# A nanobody against a phage tail assembly chaperone-like protein

The target is a phage tail assembly chaperone-like domain-containing protein from Vibrionaceae.

Target sequence: MYQYVICDDKNKIIGSLELNEKLDVDNYVDVTDRSDIENPSEYVGFFINRNTGELVAPEVIVPTKEETERAWRDSEIKVCAELKQEADHPYLAEINAYLQLLRDYPSQDDFPNGERPTRPVTPSGSAIIL

Starting nanobody, numbered sequentially: EVQLVESGGGVVQPGGSLRLSCVASRIDYRLGLIAWYRQTPGNQRDWLATISSDGQTGYADSVKGRFTVSRDNAKNTVYLQMNSLRPEDTALYYCRDLRTNYWGQGTLVTVSS

This is the structural model for those sequences.
Amino acid sequence: MYQYVICDDKNKIIGSLELNEKLDVDNYVDVTDRSDIENPSEYVGFFINRNTGELVAPEVIVPTKEETERAWRDSEIKVCAELKQEADHPYLAEINAYLQLLRDYPSQDDFPNGERPTRPVTPSGSAIIL
Amino acid sequence: EVQLVESGGGVVQPGGSLRLSCVASRIDYRLGLIAWYRQTPGNQRDWLATISSDGQTGYADSVKGRFTVSRDNAKNTVYLQMNSLRPEDTALYYCRDLRTNYWGQGTLVTVSS
């Protein structure tokens, strides 16, 4: 049983294939005896140097603090939008006030290093958004 | 001389399905290890799927779960079932016998609303 990774024209692994026969085709790279590649399908997205066999992981883009805080804010807006689909929600005013805080969050002078808006509570202090 | 012949291309709406076929131009030629490729203008052919004579398959990650390659050895035919088609699947689709390096002329798939 032979194991291959299949590469695009930039040496990116785009798939894998097992065959009962040996194949010598340019974009099919034999990885059968590679101890560092036990499950070839796990390496889709990696790059492989066809001359040296070296695997290179794709560049990992670590989001900045600003990007992380915008993503959090956007997810909270989505949660609120789902709650507002219930036209008779008893705490719609509190949800709308929170939405405005979320919209304004990236405009705060200390963004992205300031405190996140706090989820609203009922007048008695119970959570509205779970 | 042998050429592979693709068929089944056409125009479909997004979300639609098509089934492509790959046969040989000569009845005495047995299809071997068949791969499907597609090509958009200005780009190289992109590998999509491969099927061996004994039915082992592999797929590009971009089409896995949407495309299925199959074969009917009694009919000497390989198929590519394409489901949940998207506008980015618009391309010229080729089959290739990896053993002999024979190619088809291609069949056009257009996905547009």

All structures and binding outcomes here are computed, and none is measured in an assay.

## CDR3 and its neighbours

The first variant carries Ala35→Tyr and Arg99→Leu. Binder Ala35 grazes target Tyr28, while Arg99 forms a salt bridge with target Glu21 and a hydrogen bond to the Lys22 backbone. Relative to the starting design, the variant is predicted to bind far worse. No reliable pose emerges. Leucine cannot pair with a carboxylate, and tyrosine may crowd position 35.

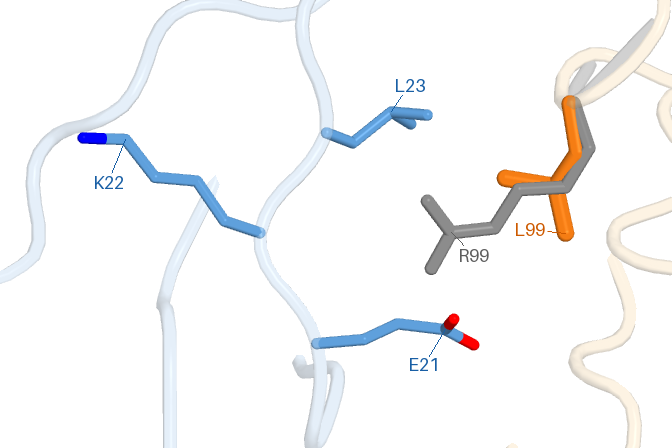
Arg99→Leu, overlaid on the earlier pose near target Glu21, Lys22 and Leu23, with the old side chain gray, the new orange and the target blue. Only one of the repeated predictions is pictured each time, with dashes for its possible hydrogen bonds; a bond that most other predictions lack is treated as absent in the text.

Gly58→Ser and Arg96→Gln alter binder residues that brush target Ser16 and Leu17, and Val25 and Asn27, respectively. Their predicted effect is to weaken binding greatly. The complex cannot be placed with confidence. Such light contacts explain little, though glycine may allow a close approach that serine obstructs.

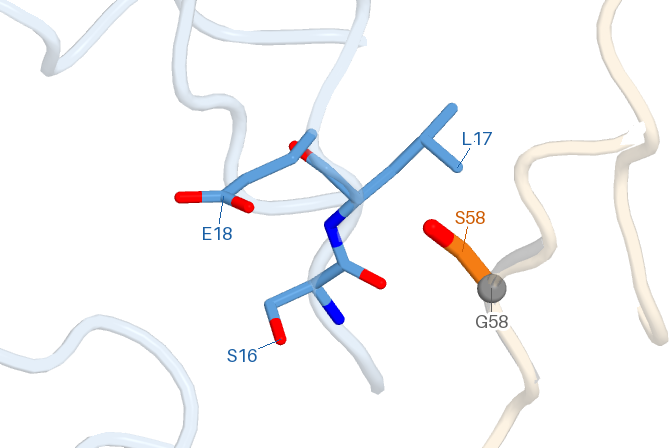
Gly58→Ser, overlaid on the earlier pose beside target Ser16, Leu17 and Glu18.

Ser53→Tyr changes a binder residue without steady target contact, and Arg99→Lys changes the partner of target Glu21. The pair appears to improve predicted binding and becomes the working design. Lys99 keeps the salt bridge and backbone hydrogen bond, while Tyr53 makes no lasting contact. Binder Gln56 trades a hydrogen bond to target Asn20 for packing against it. These shifts do not clearly explain the gain.

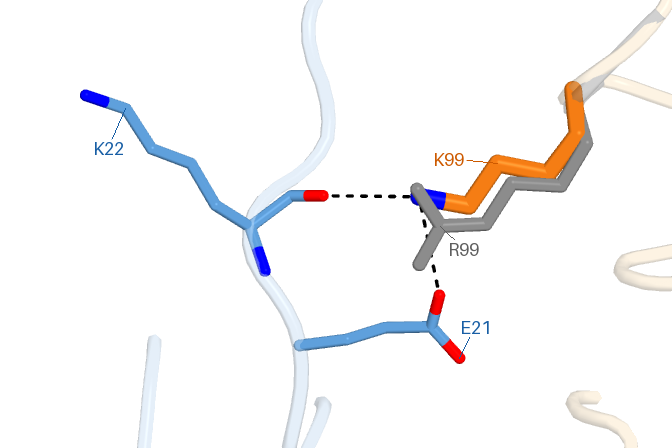
Arg99→Lys with target Glu21 and Lys22.

Leu98→Gly removes a binder side chain resting on target Leu23, Val25 and Tyr28, and Lys99→Arg restores the original partner of Glu21. Predicted affinity is severely compromised, with no dependable pose. Since arginine is accommodated in the starting design, the likelier cause is glycine leaving this hydrophobic patch uncovered.

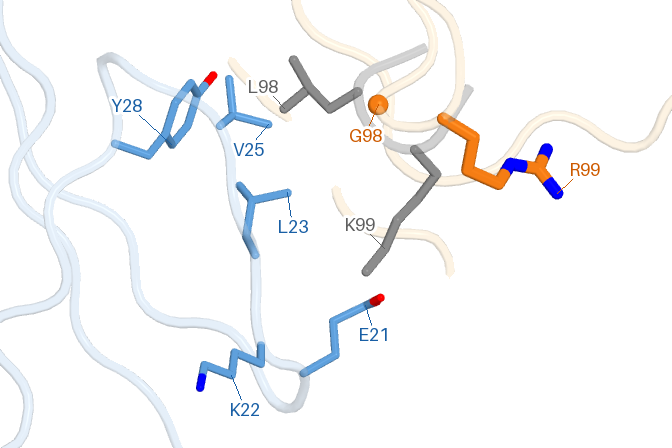
Leu98→Gly and Lys99→Arg, overlaid on the earlier pose near target Glu21, Leu23, Val25 and Tyr28.

## CDR2 and the target strand around Leu17

Gln56→Asn accompanies Lys99→Tyr. Binder Gln56 hydrogen-bonds to the backbone of target Glu18 and Asn20 and lies against Leu19 and Asn20, while Lys99 pairs with Glu21. Relative to the working design, this variant is expected to bind much worse. Its placement is uncertain. The shorter amide may not reach the backbone, and tyrosine gives up the positive charge.

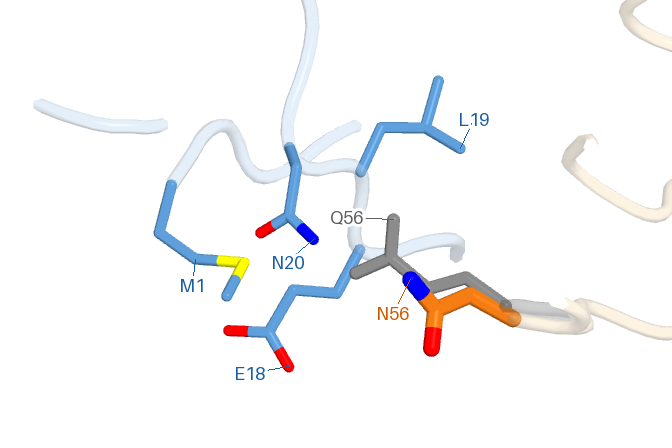
Gln56→Asn, overlaid on the earlier pose near target Glu18, Leu19 and Asn20.

Thr50→Glu and Gln56→Trp come next. Binder Thr50 sits against target Leu17 and hydrogen-bonds to Tyr28, while Gln56 holds the nearby backbone. The computed effect is to weaken binding sharply. No convincing complex forms. Glutamate may bury a charge beside leucine, and an indole cannot reproduce glutamine's paired donor and acceptor.

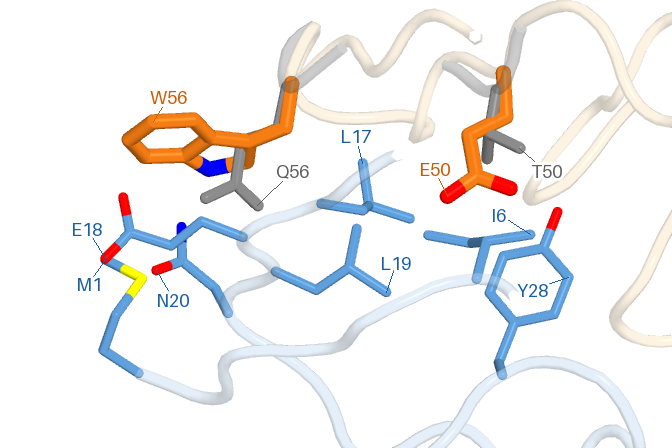
Thr50→Glu and Gln56→Trp, overlaid on the earlier pose near target Leu17, Glu18, Leu19, Asn20 and Tyr28.

Thr50→Pro and Lys99→Leu replace the binder's polar partners for target Tyr28 and Glu21. They appear to impair modelled binding severely, and the pose is unresolved. Neither new side chain can hydrogen-bond, and proline may also distort the binder's strand.

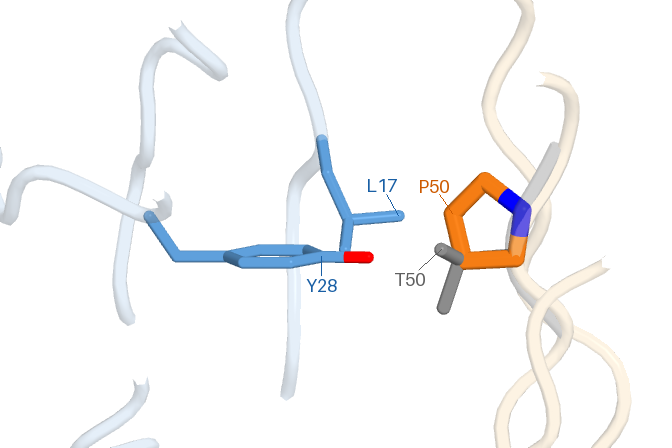
Thr50→Pro, overlaid on the earlier pose beside target Leu17 and Tyr28.

Thr57→Gly is paired with Lys99→Ile. Binder Thr57 only skims target Leu17, whereas Lys99 bridges to Glu21. Expected affinity is heavily compromised, without a trustworthy pose. Losing the charge is a plausible cause, although glycine may also loosen CDR2.

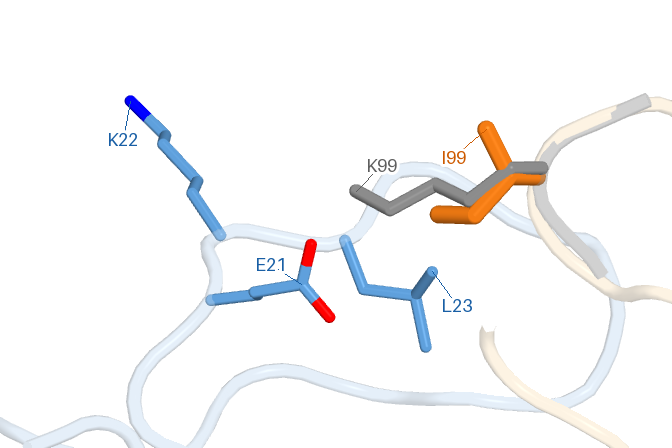
Lys99→Ile with target Glu21, Lys22 and Leu23.

Ala35→Thr and Gly58→Ser enlarge small binder residues lying close to target Tyr28 and to Ser16 and Leu17. The variant is predicted to bind far worse than the working design. It finds no settled position. Both sites may lack spare room, but neither substitution is isolated.

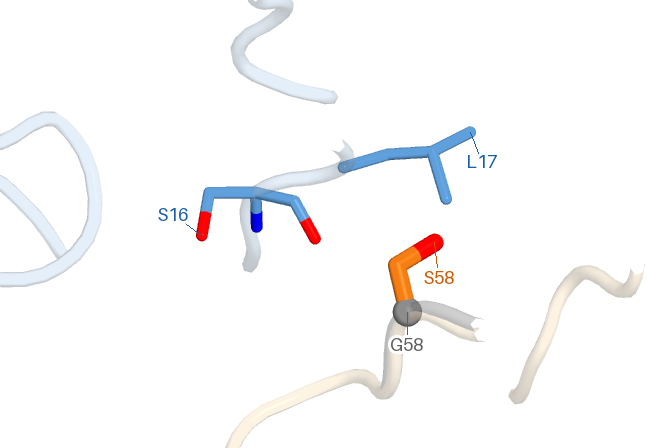
Gly58→Ser, overlaid on the earlier pose beside target Ser16 and Leu17.

Asp54→Glu lengthens a binder residue hydrogen-bonded to target Asn20, and Thr57→Ile changes one that grazes Leu17. Their predicted effect is to strengthen binding, and both enter the working design. Glu54 keeps the hydrogen bond despite approaching the like charge of target Glu21, and Ile57 still makes only light contact. Binder Gln56 regains its hydrogen bond to Asn20, which may account for the improvement.

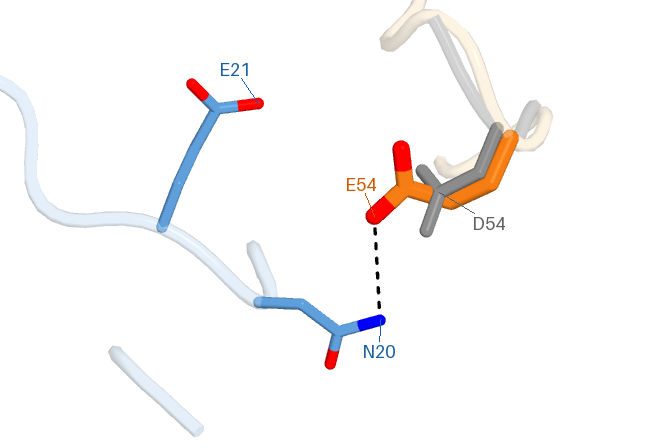
Asp54→Glu with target Asn20 and Glu21.

## Around target Leu23 and Tyr28

Ala35→Pro and Leu98→Arg alter two binder neighbours of target Tyr28, with Leu98 also covering Leu23. The pair appears to impair computed binding greatly. No pose is well supported. Arginine would bring a long, charged group to a largely nonpolar patch, and proline may disturb the fold.

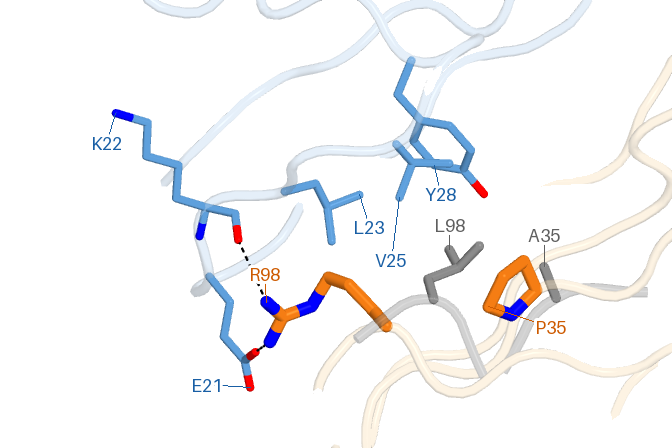
Leu98→Arg and Ala35→Pro near target Glu21, Leu23, Val25 and Tyr28.

Ala35→Phe again changes the small binder residue beside target Tyr28, while Glu54→Ile replaces a hydrogen-bond partner of Asn20. Predicted affinity falls steeply, and the pose is unreliable. Isoleucine removes a possible repulsion from target Glu21 but also the hydrogen bond, and the phenyl ring may simply not fit.

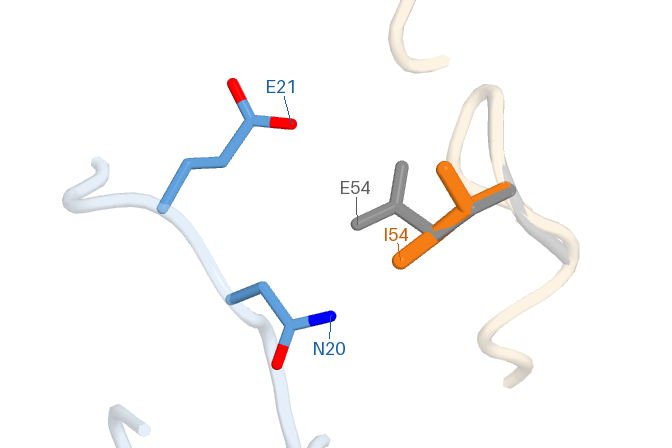
Glu54→Ile, overlaid on the earlier pose beside target Asn20 and Glu21.

Leu33→Ile and Leu98→Asn change two binder leucines, the first resting on target Leu19 and Leu23, the second on Leu23 and Tyr28. This variant is predicted to bind better than the working design and replaces it. Ile33 now meets Glu21 and Leu23, while Asn98 covers Leu23, Val25 and Tyr28 and hydrogen-bonds to the tyrosine. Binder Lys99 loses its backbone bond to target Lys22 but packs against Glu21. Asparagine, close to leucine in size, plausibly fills the same space while adding a polar contact, though Ile33 may share the credit.

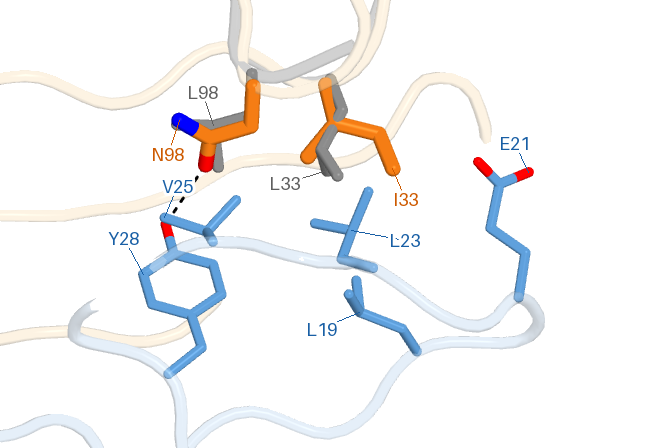
Leu98→Asn and Leu33→Ile with target Leu19, Glu21, Leu23, Val25 and Tyr28.

## The CDR loops and the adjoining framework

Gln56→Leu replaces the binder amide bonded to target Glu18 and Asn20, and Gly58→Lys adds a side chain facing Ser16 and Leu17. The expected effect is to weaken binding drastically. No credible pose remains. Leucine cannot satisfy the target's backbone groups, and lysine may collide with the strand.

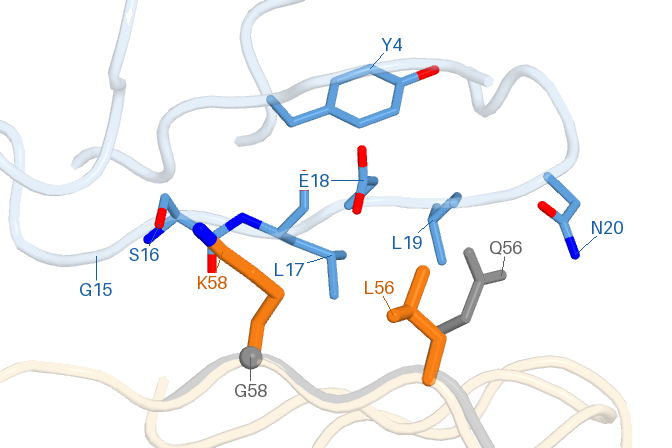
Gln56→Leu and Gly58→Lys, overlaid on the earlier pose along target Gly15 to Asn20.

Tyr59→Glu changes a binder residue lightly touching target Ile14, Gly15 and Ser16, and Lys99→Met changes the partner of Glu21. The pair appears to impair predicted binding. Glu59 keeps the same faint contacts, but Met99 merely brushes Leu23, and binder Trp47 loses its hydrogen bond to target Tyr28. Methionine offers similar length without charge, so the missing salt bridge is a likely contributor.

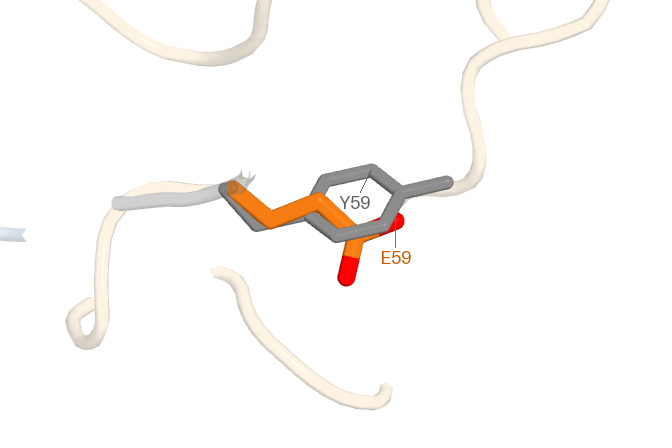
Tyr59→Glu, with no target residue near enough to draw.

Asp28→Gly affects a binder residue with no steady target contact, and Arg96→Asn one that grazes target Val25. Predicted affinity is improved, and both are carried forward. Neither new residue holds a target contact. Elsewhere, binder Tyr37 gains a hydrogen bond to target Asn27, while Trp47 loses its bond to Tyr28. The benefit may be indirect, and the contacts leave it unclear.

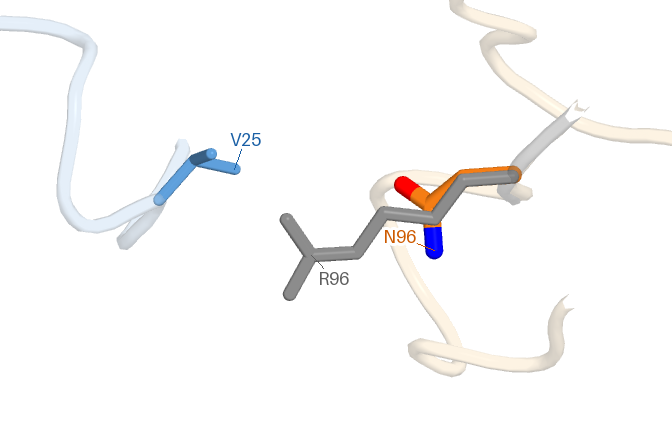
Arg96→Asn with target Val25.

Gln56→Gly removes the binder side chain that engages target Glu18, Leu19 and Asn20, while Gly58→Leu adds bulk beside Ser16 and Leu17. Relative to the working design, the variant is expected to bind far worse. Its pose is indeterminate. Lost hydrogen bonds and crowding at the strand could each be responsible.

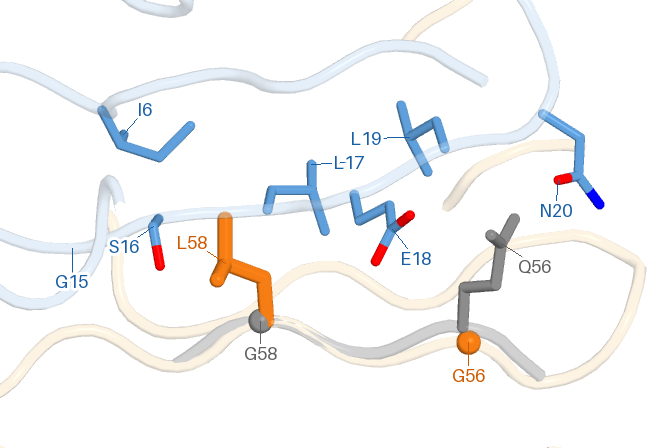
Gln56→Gly and Gly58→Leu, overlaid on the earlier pose near target Ile6 and Gly15 to Asn20.

Ala35→Lys and Thr50→Ile change binder residues adjoining target Tyr28, with Thr50 also lying against Leu17. The modelled effect is to weaken binding greatly, leaving no secure pose. Isoleucine keeps threonine's branching but lacks the hydroxyl that bonds to the tyrosine, and lysine may be too long for alanine's place.

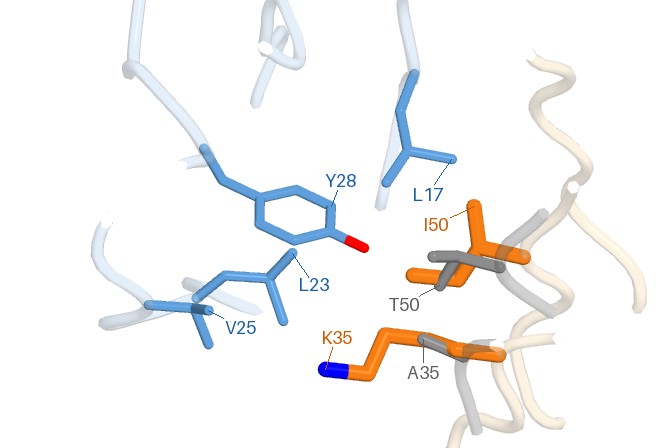
Thr50→Ile and Ala35→Lys near target Leu17, Leu23, Val25 and Tyr28.

## The whole interface

The best design combines Asp28→Gly, Leu33→Ile, Ser53→Tyr, Asp54→Glu, Thr57→Ile, Arg96→Asn, Leu98→Asn and Arg99→Lys. It is predicted to bind far better than the starting nanobody, with a confidently modelled interface.

Final sequence: EVQLVESGGGVVQPGGSLRLSCVASRIGYRLGIIAWYRQTPGNQRDWLATISYEGQIGYADSVKGRFTVSRDNAKNTVYLQMNSLRPEDTALYYCNDNKTNYWGQGTLVTVSS

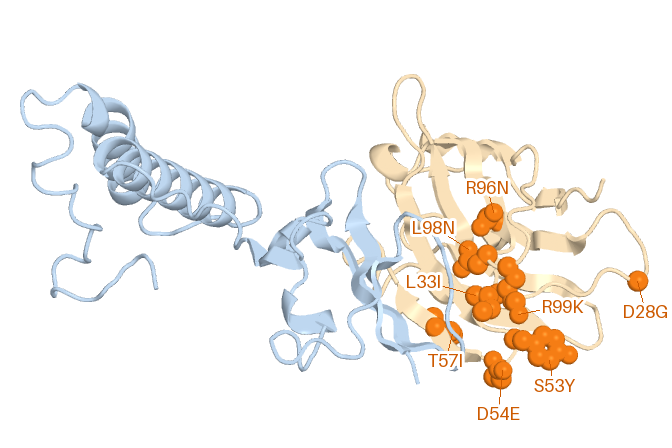
The final complex, with the target pale blue, the binder pale orange and side chains that differ from the start as orange spheres.

The predictions favor a positive charge at binder position 99 for target Glu21, glutamine at 56 for the Glu18 and Asn20 backbone, and threonine at 50 for Leu17 and Tyr28. Over target Leu23, Val25 and Tyr28, they favor a medium-sized residue at binder position 98, with asparagine adding a hydrogen bond and Ile33 packing alongside.

The binder's framework residues complete the site, although no variant tests them. Trp47 covers target Ile6 and Ile14, Asp61 pairs backbone to backbone with Ile14, Gln44 rests on Asp9, and Tyr37 bonds to Asn27.

Because substitutions come in pairs, each preference is an inference. The predictions consistently disfavor replacing binder Ala35 or Gly58 with anything larger, removing the charge at 99, or giving up the polar groups and fit of Thr50 and Gln56. They also disfavor glycine or arginine at 98. They favor keeping the small residues small and the polar partners matched.